# Designing a minibinder against D-aminoacyl-tRNA deacylase

How does a small protein grip a surface that mixes exposed backbone, greasy side chains and polar loops? This site on gammaproteobacterial D-aminoacyl-tRNA deacylase presents all three to a 67-residue minibinder.

Target sequence: MITLIQRVKEASVSIDSIKISSINAGILAFIAFTPADKEPQLIKMSDKILGYRIFSDDDGRMNRNIVDEKLDLLIVPQFTLAANTKSGTRPSFSCAANPQIGRDLFIQFLEIIKSKYRNIESGKFKENMDVSLINDGPVTFWLEVN

Starting binder: GPQEAKILSMEPSLDKNGIPVATVTLRDKDGRRFTATARQRKDDPDTTYAKLLAQAMNRVYRLIAAQ

Co-folded model of the target and the binder:
């Protein structure tokens, strides 16, 4: 399972110019699944996102996670993160879960992570989401679990 | 500082030599478009598009901040 996270002052998702979800300060997380992803990978990634130390402590060091700060998490599906870098004439998406499996994994992932933390909003497993944000940094990382 | 943006695209591709490239395009608060790329380096052959997209994202925010 693959995630790209960004620390934000705020973020939102709109579909057809209608805002469907929004957060204040916290994390914007783009997620993608591979065909090998099962419940253990979803659990591992949920713990990795919630525990990721990207917020400053009193000494100015990034030692605090989103749970420590009681901030918001916005989760957005983005299958292009699962594109593979093998040499060839085009990027390969064979490492991405097919759309039906990806949708089911997305629903399951939201259930798992919402069981661990309450301040969670999400996009929809749907094409053409508009994502808007105010960055807090920039602080951007990629996360991967196998 | 904080930079307002709308994500227009996050696209994996290959350049003319077959090198993996991630391209990110953002629109700032004034409607200006900013684009940045990140390429796979020879010294990082195991890089992923997620890593390249993260690098491109950070670069485009630096372009916006330089305004």
């Amino acid at each position: 399972m693959i995630t790209l996270i960004q620390r934000v002052k705020e973020a939102s998702v709109s579909i057809d110019s209608i805002k469907i979800s929004s957060i204040n300060a916290g994390i914007l997380a783009f997620i993608a699944f591979t065909p090998a992803d099962k419940e253990p990978q979803l659990i591992k990634m949920s713990d990795k996102i919630l525990g990721y130390r990207i917020f400053s402590d009193d000494d100015g060091r990034m030692n605090r996670n989103i749970v420590d700060e009681k901030l918001d998490l916005l989760i957005v599906p983005q299958f292009t993160l699962a594109a593979n870098t093998k040499s060839g004439t085009r990027p390969s998406f064979s490492c991405a879960a097919n759309p039906q499996i990806g949708r089911d994994l997305f629903i399951q992932f939201l259930e798992i992570i919402k069981s661990k933390y309450r301040n969670i909003e999400s996009g929809k497993f749907k094409e053409n989401m508009d994502v808007s944000l105010i960055n807090d940094g920039p602080v951007t990382f990629w996360l991967e679990v196998n | 500082g904080p930079q307002e943006a709308k994500i227009l695209s996050m696209e994996p591709s290959l350049d003319k030599n077959g090198i993996p490239v991630a391209t990110v395009t953002l629109r700032d608060k004034d409607g200006r478009r900013f684009t940045a790329t990140a390429r796979q380096r020879k010294d990082d052959p195991d890089t992923t598009y997620a890593k390249l997209l993260a690098q491109a994202m950070n670069r485009v925010y630096r372009l916006i901040a330089a305004q």

All structures and binding effects here are computed predictions, not experimental findings. Each mutant is built on the parent, the best design so far, and compared with it. Mutated residues belong to the binder, and their contact partners to the target.

## P2G+E4R

Problem: Loop residue P2 rests on target K9, and first-strand E4 on I134. Judge this mutant: does predicted binding drop?

Solution: No, it climbs, and this becomes the parent. G2 makes little contact, while R4 keeps I134 and forms a salt bridge with target E10. Charge pairing plausibly helps, though neither mutation is tested alone.

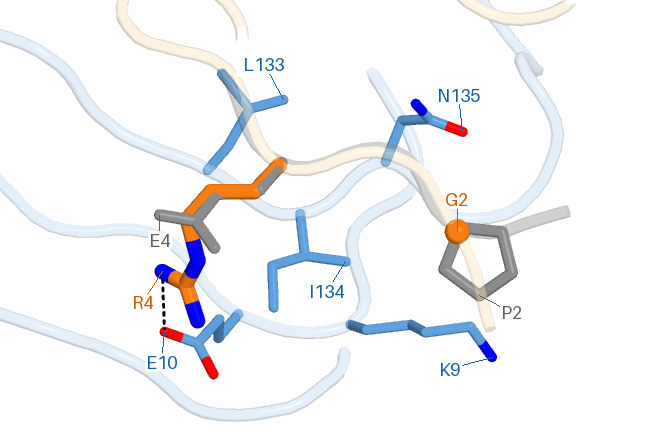
P2G+E4R near target K9, E10 and I134, with old side chains gray, new ones orange and target residues blue. Each close-up shows one of several predicted models, with close polar atoms joined by dashes; the description keeps to bonds found in a majority of the models.

## L14F+R27L

Problem: First-strand L14 lies against target loop residues T89, R90 and P91; second-strand R27 has no steady partner. Does the mutant bind better?

Solution: No, it is predicted to bind about the same, so the parent stays. F14 trades T89 for T85, perhaps an even exchange, and L27 finds no partner.

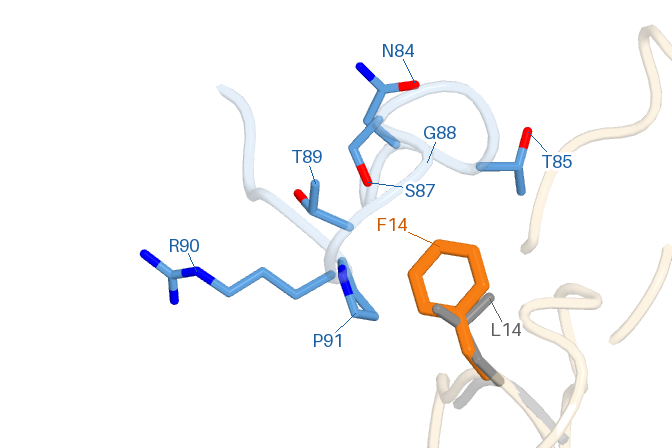
L14F beside target T85, T89, R90 and P91.

## A5W+A54D

Problem: Strand residue A5 pairs backbones with target L133, and helical A54 touches L4. How would you characterise the impact on the bound state?

Solution: The modelled complex is greatly destabilised, with no reliable pose. Tryptophan may crowd the strand, or aspartate may bury a charge against leucine.

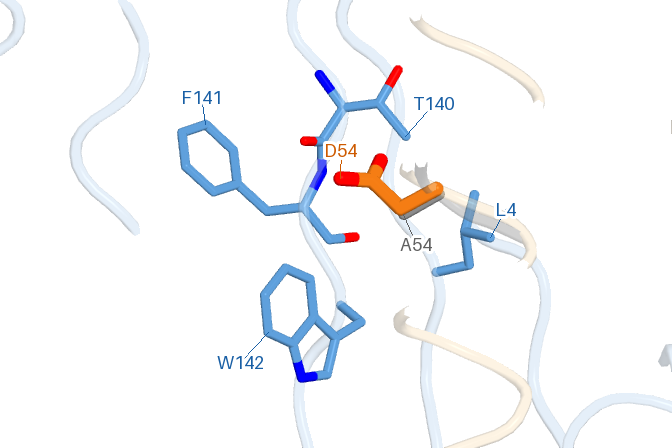
A54D overlaid on the parent's pose, near target L4, T140 and W142.

## M10S+K51W

Problem: Strand residue M10 contacts target F30 and Q78; helical K51 lies on W142. You need a binder at least as good as the parent. Does this one qualify?

Solution: No, its predicted binding falls far short. No trustworthy pose emerges, so lost methionine packing and tryptophan crowding are only guesses.

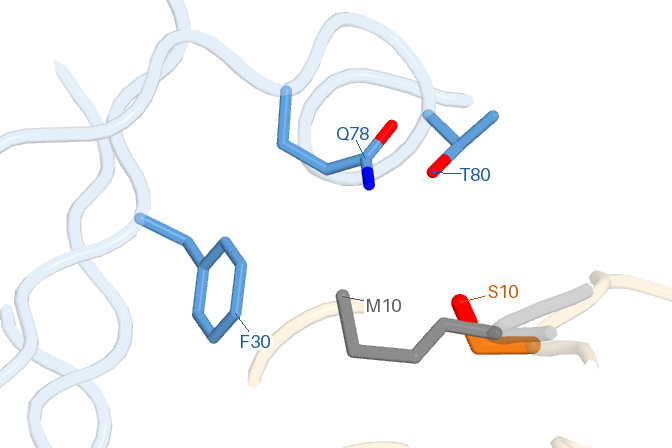
M10S with target F30, Q78 and T80.

## M10V+Y49F

Problem: M10 meets target F30 and Q78, while helical Y49 nestles against A83, N84, T85 and P91. Does predicted binding drop?

Solution: Yes, sharply. V10 only grazes T80; F49 keeps A83 and hydrogen-bonds to T85 through its backbone, but loses N84 and P91. Valine may lack methionine's reach.

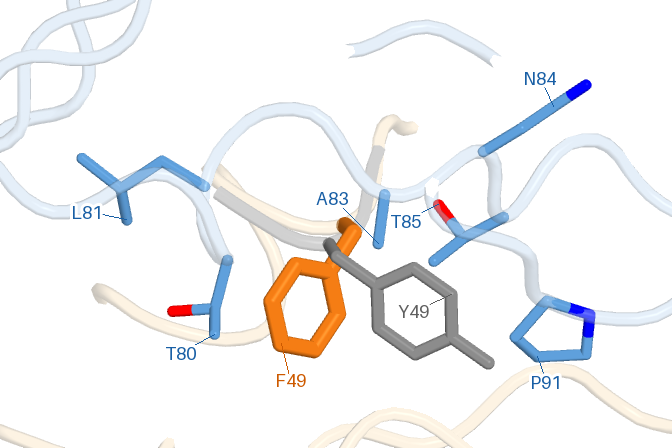
Y49F among target A83, N84, T85 and P91.

## L14K+T47L

Problem: L14 touches target T89, R90 and P91; the backbone of loop residue T47 hydrogen-bonds to T85. Is binding better?

Solution: No, it is predicted to be worse. K14 turns to the backbone of T85 and S87, and L47 merely brushes T85. The new hydrogen bonds may not repay lost hydrophobic packing.

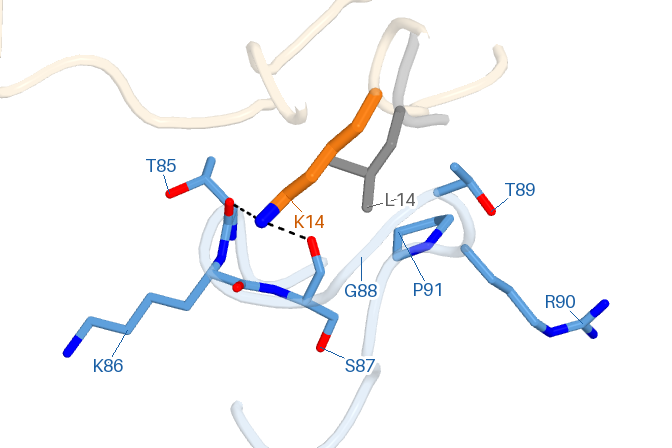
L14K near target T85, S87 and G88.

## R4A+A54Q

Problem: R4 pairs with target E10, and A54 touches L4. What happens to the bound state?

Solution: It is destabilised in the model. Q54 hydrogen-bonds to the backbone of T140 and W142, but the E10 bridge disappears, and binder M57 and N58 lose T140. Those losses probably outweigh the gains.

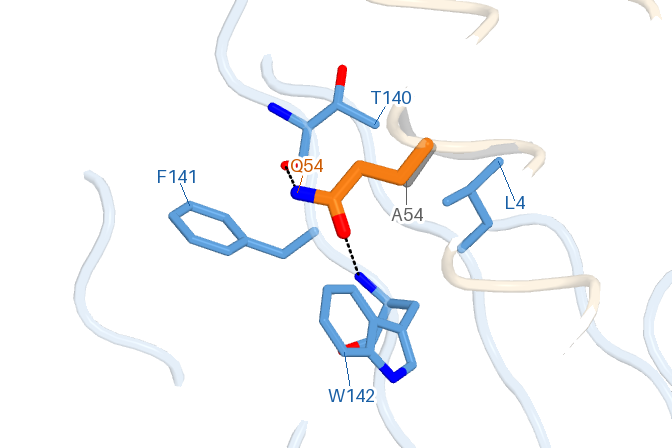
A54Q beside target L4, T140, F141 and W142.

## Y49I+A50L

Problem: Y49 contacts target A83, N84, T85 and P91; neighbouring A50 skims I2, L4, L81 and W142. Does the mutant at least match the parent?

Solution: No, it is predicted to fall short. L50 packs against I2, L4, W142 and E144, but I49 keeps only T85, and binder P12 and P20 lose contacts. The aromatic ring may help seat this region.

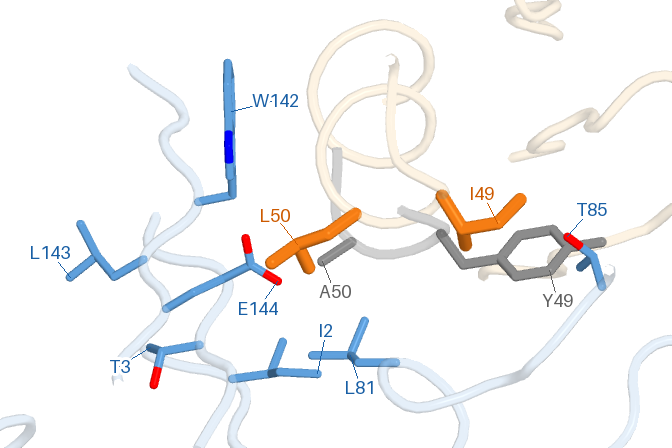
Y49I+A50L near target I2, T85, W142 and E144.

## K6R+T48P

Problem: Strand residue K6 forms a salt bridge with target D130; loop residue T48 grazes T85, W142 and E144. Judge the pair: does predicted binding drop?

Solution: No, it holds steady, and the parent stays. R6 preserves the bridge and P48 meets W142, while gains and losses elsewhere seem to cancel.

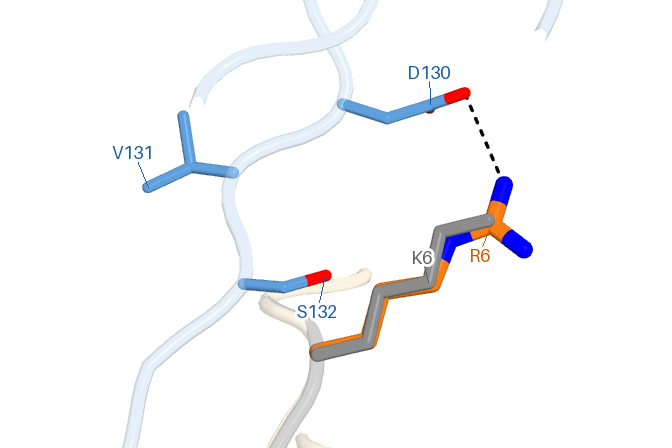
K6R beside target D130, V131 and S132.

## K6S+P12V

Problem: K6 pairs with target D130; strand residue P12 sits among T80, A83, P91 and F93. Does the mutant bind better?

Solution: No, far worse by prediction. S6 swaps the bridge for a hydrogen bond to S132, and V12 has no lasting contact. Proline's compact ring may fit where branched valine cannot.

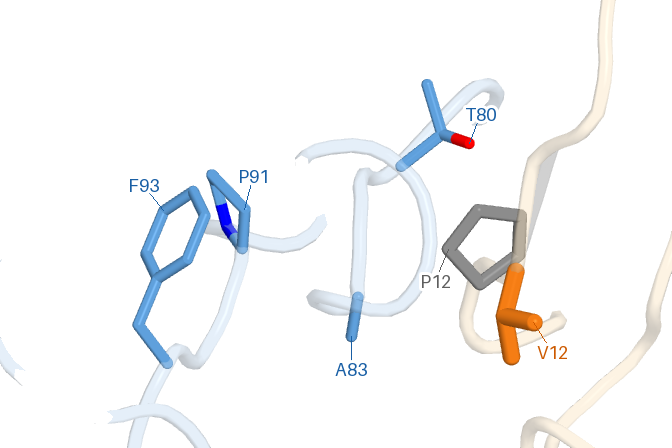
P12V with target T80, A83, P91 and F93.

## L14F+Q40E

Problem: L14 rests on target T89, R90 and P91, and loop residue Q40 brushes T85. How does the bound state respond?

Solution: It is predicted to be destabilised, although F14 spreads along the target loop and E40 pairs with K86. Binder P12 loses T80 and Y49 loses N84 and P91, suggesting a costly shift.

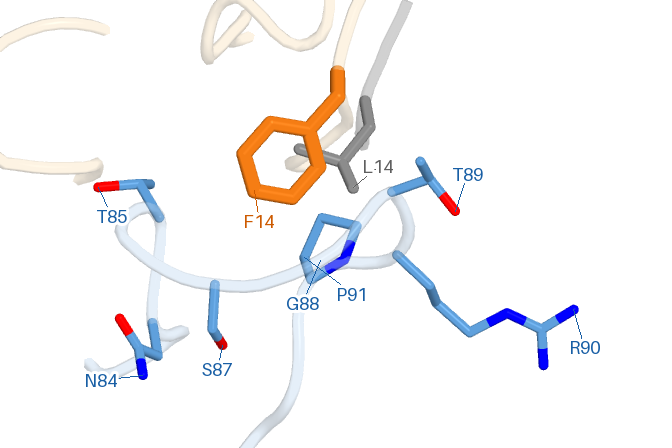
L14F along the target loop from N84 to P91.

## P12Y+K51W

Problem: P12 touches target T80, A83, P91 and F93, and K51 touches W142. With the parent as your bar, does this mutant clear it?

Solution: No, computed binding falls far short. Both new rings keep the old partners, and Y12 adds L81, though binder A54 loses L4. These contacts do not explain so large a drop.

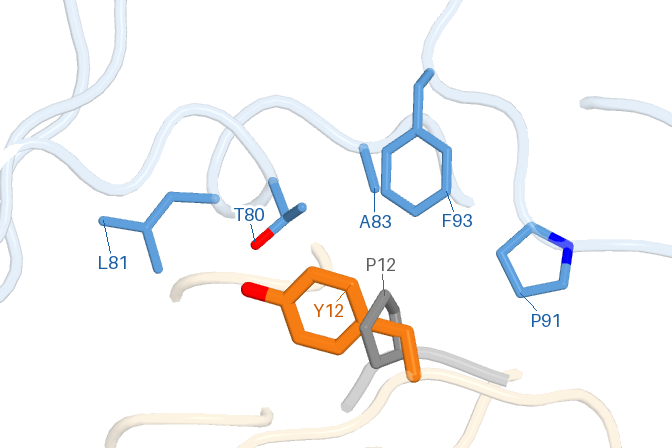
P12Y among target T80, L81, P91 and F93.

## L14I+N58Q

Problem: L14 contacts target T89, R90 and P91; helical N58 hydrogen-bonds to T140. Does predicted binding drop?

Solution: No, it holds, and the parent stays. I14 keeps the same partners and Q58 still touches T140. Hydrogen bonds to target T140 and Q6 vanish, apparently at little cost.

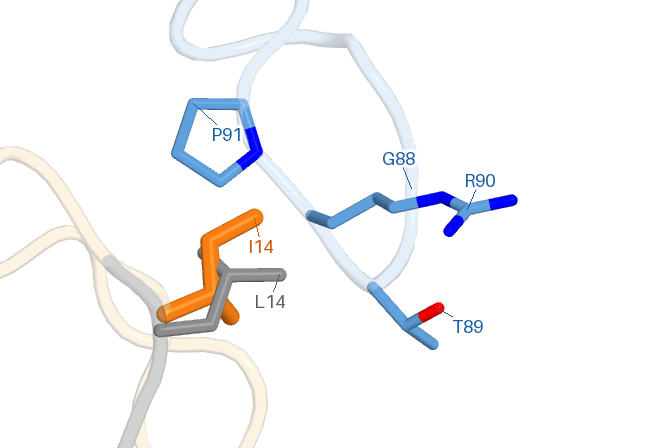
L14I beside target T89, R90 and P91.

## R27L+L53F

Problem: R27 lacks a steady partner, and helical L53 only skims target L4 and L81. Does the mutant bind better?

Solution: Yes, predicted binding improves, making this the parent. F53 packs against T80 and L81, and binder T48 gains E144. L27 still has no partner, so the larger ring filling space is the likelier cause, though it is not tested alone.

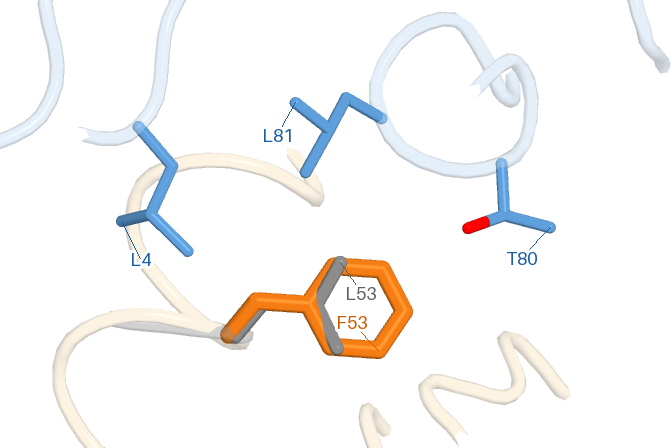
L53F near target L4, T80 and L81.

## T47A+Y61L

Problem: The T47 backbone hydrogen-bonds to target T85; helical Y61 hydrogen-bonds to Q6 and touches N135 and P138. How would you characterise the effect on the bound state?

Solution: The modelled complex is stabilised, and both mutations carry forward. Both hydrogen bonds go, as do those of binder Q3 and N58, but L61 keeps tyrosine's packing partners. Binder A54 and M57 regain L4 and T140, and A5 bonds to S132, so the smaller side chains may let the binder settle.

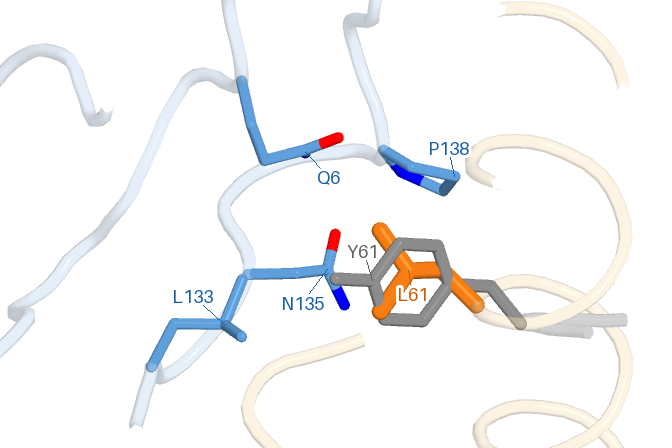
Y61L beside target Q6, N135 and P138.

## K6R+N58F

Problem: K6 now only brushes target V131 and S132, and N58 grazes P138 and T140. Is the mutant at least as good as the parent?

Solution: Yes, it is predicted to match the parent, which stays. R6 bridges to D130 and F58 covers P138 and T140, contacts that apparently bring no net benefit.

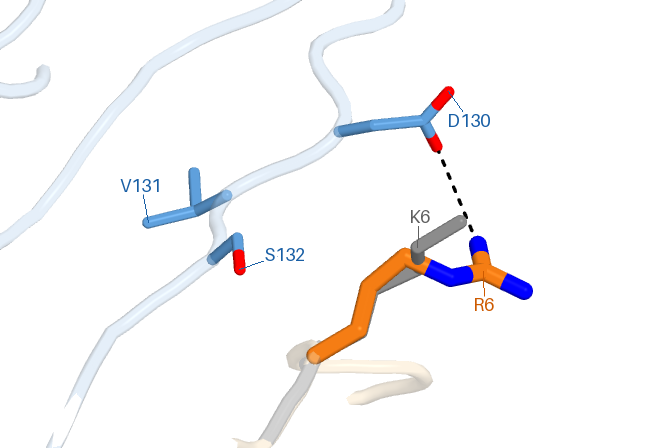
K6R near target D130, V131 and S132.

## G1N+K51T

Problem: The backbone of terminal G1 hydrogen-bonds to target N135, and K51 lies on W142. Judge this mutant: does predicted binding drop?

Solution: Yes, it drops. T51 hydrogen-bonds to W142, but N1 gives up N135, and binder T48 and A50 lose E144 and W142 respectively. Either mutation could be responsible.

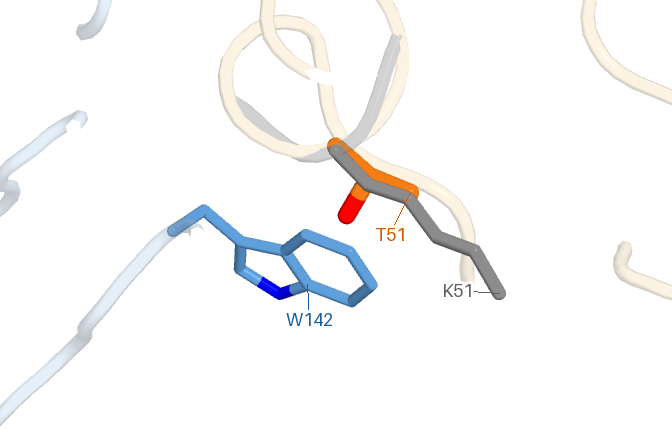
K51T beside target W142.

## What this target wants

The best design carries P2G+E4R+R27L+T47A+L53F+Y61L and is predicted to bind far better than the start.

Final binder: GGQRAKILSMEPSLDKNGIPVATVTLLDKDGRRFTATARQRKDDPDATYAKLFAQAMNRVLRLIAAQ

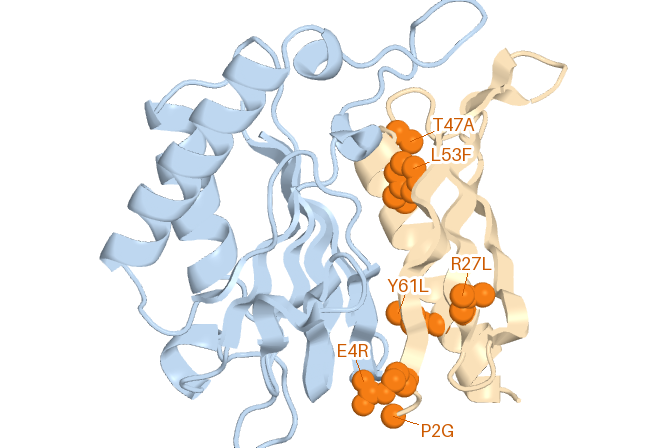
The final complex, with the target pale blue, the binder pale orange and mutated side chains as orange spheres.

The predictions favor a binder strand whose A5 and I7 pair backbones with target L133 and V131. Along it, they favor positive R4 facing target E10, long M10 reaching F30, compact P12 against P91 and F93, and a hydrophobic residue at 14.

On the binder's helix, they favor aromatic Y49 and F53 against the target stretch from L81 to T85, K51 along W142, small A54 over L4, and leucine at 61 beside P138.

Mutants that shorten M10, enlarge A54, or replace P12, Y49 or K51 all fare worse in the models, although paired mutations blur the blame. Avoid adding hydrogen bonds or salt bridges at the expense of existing packing.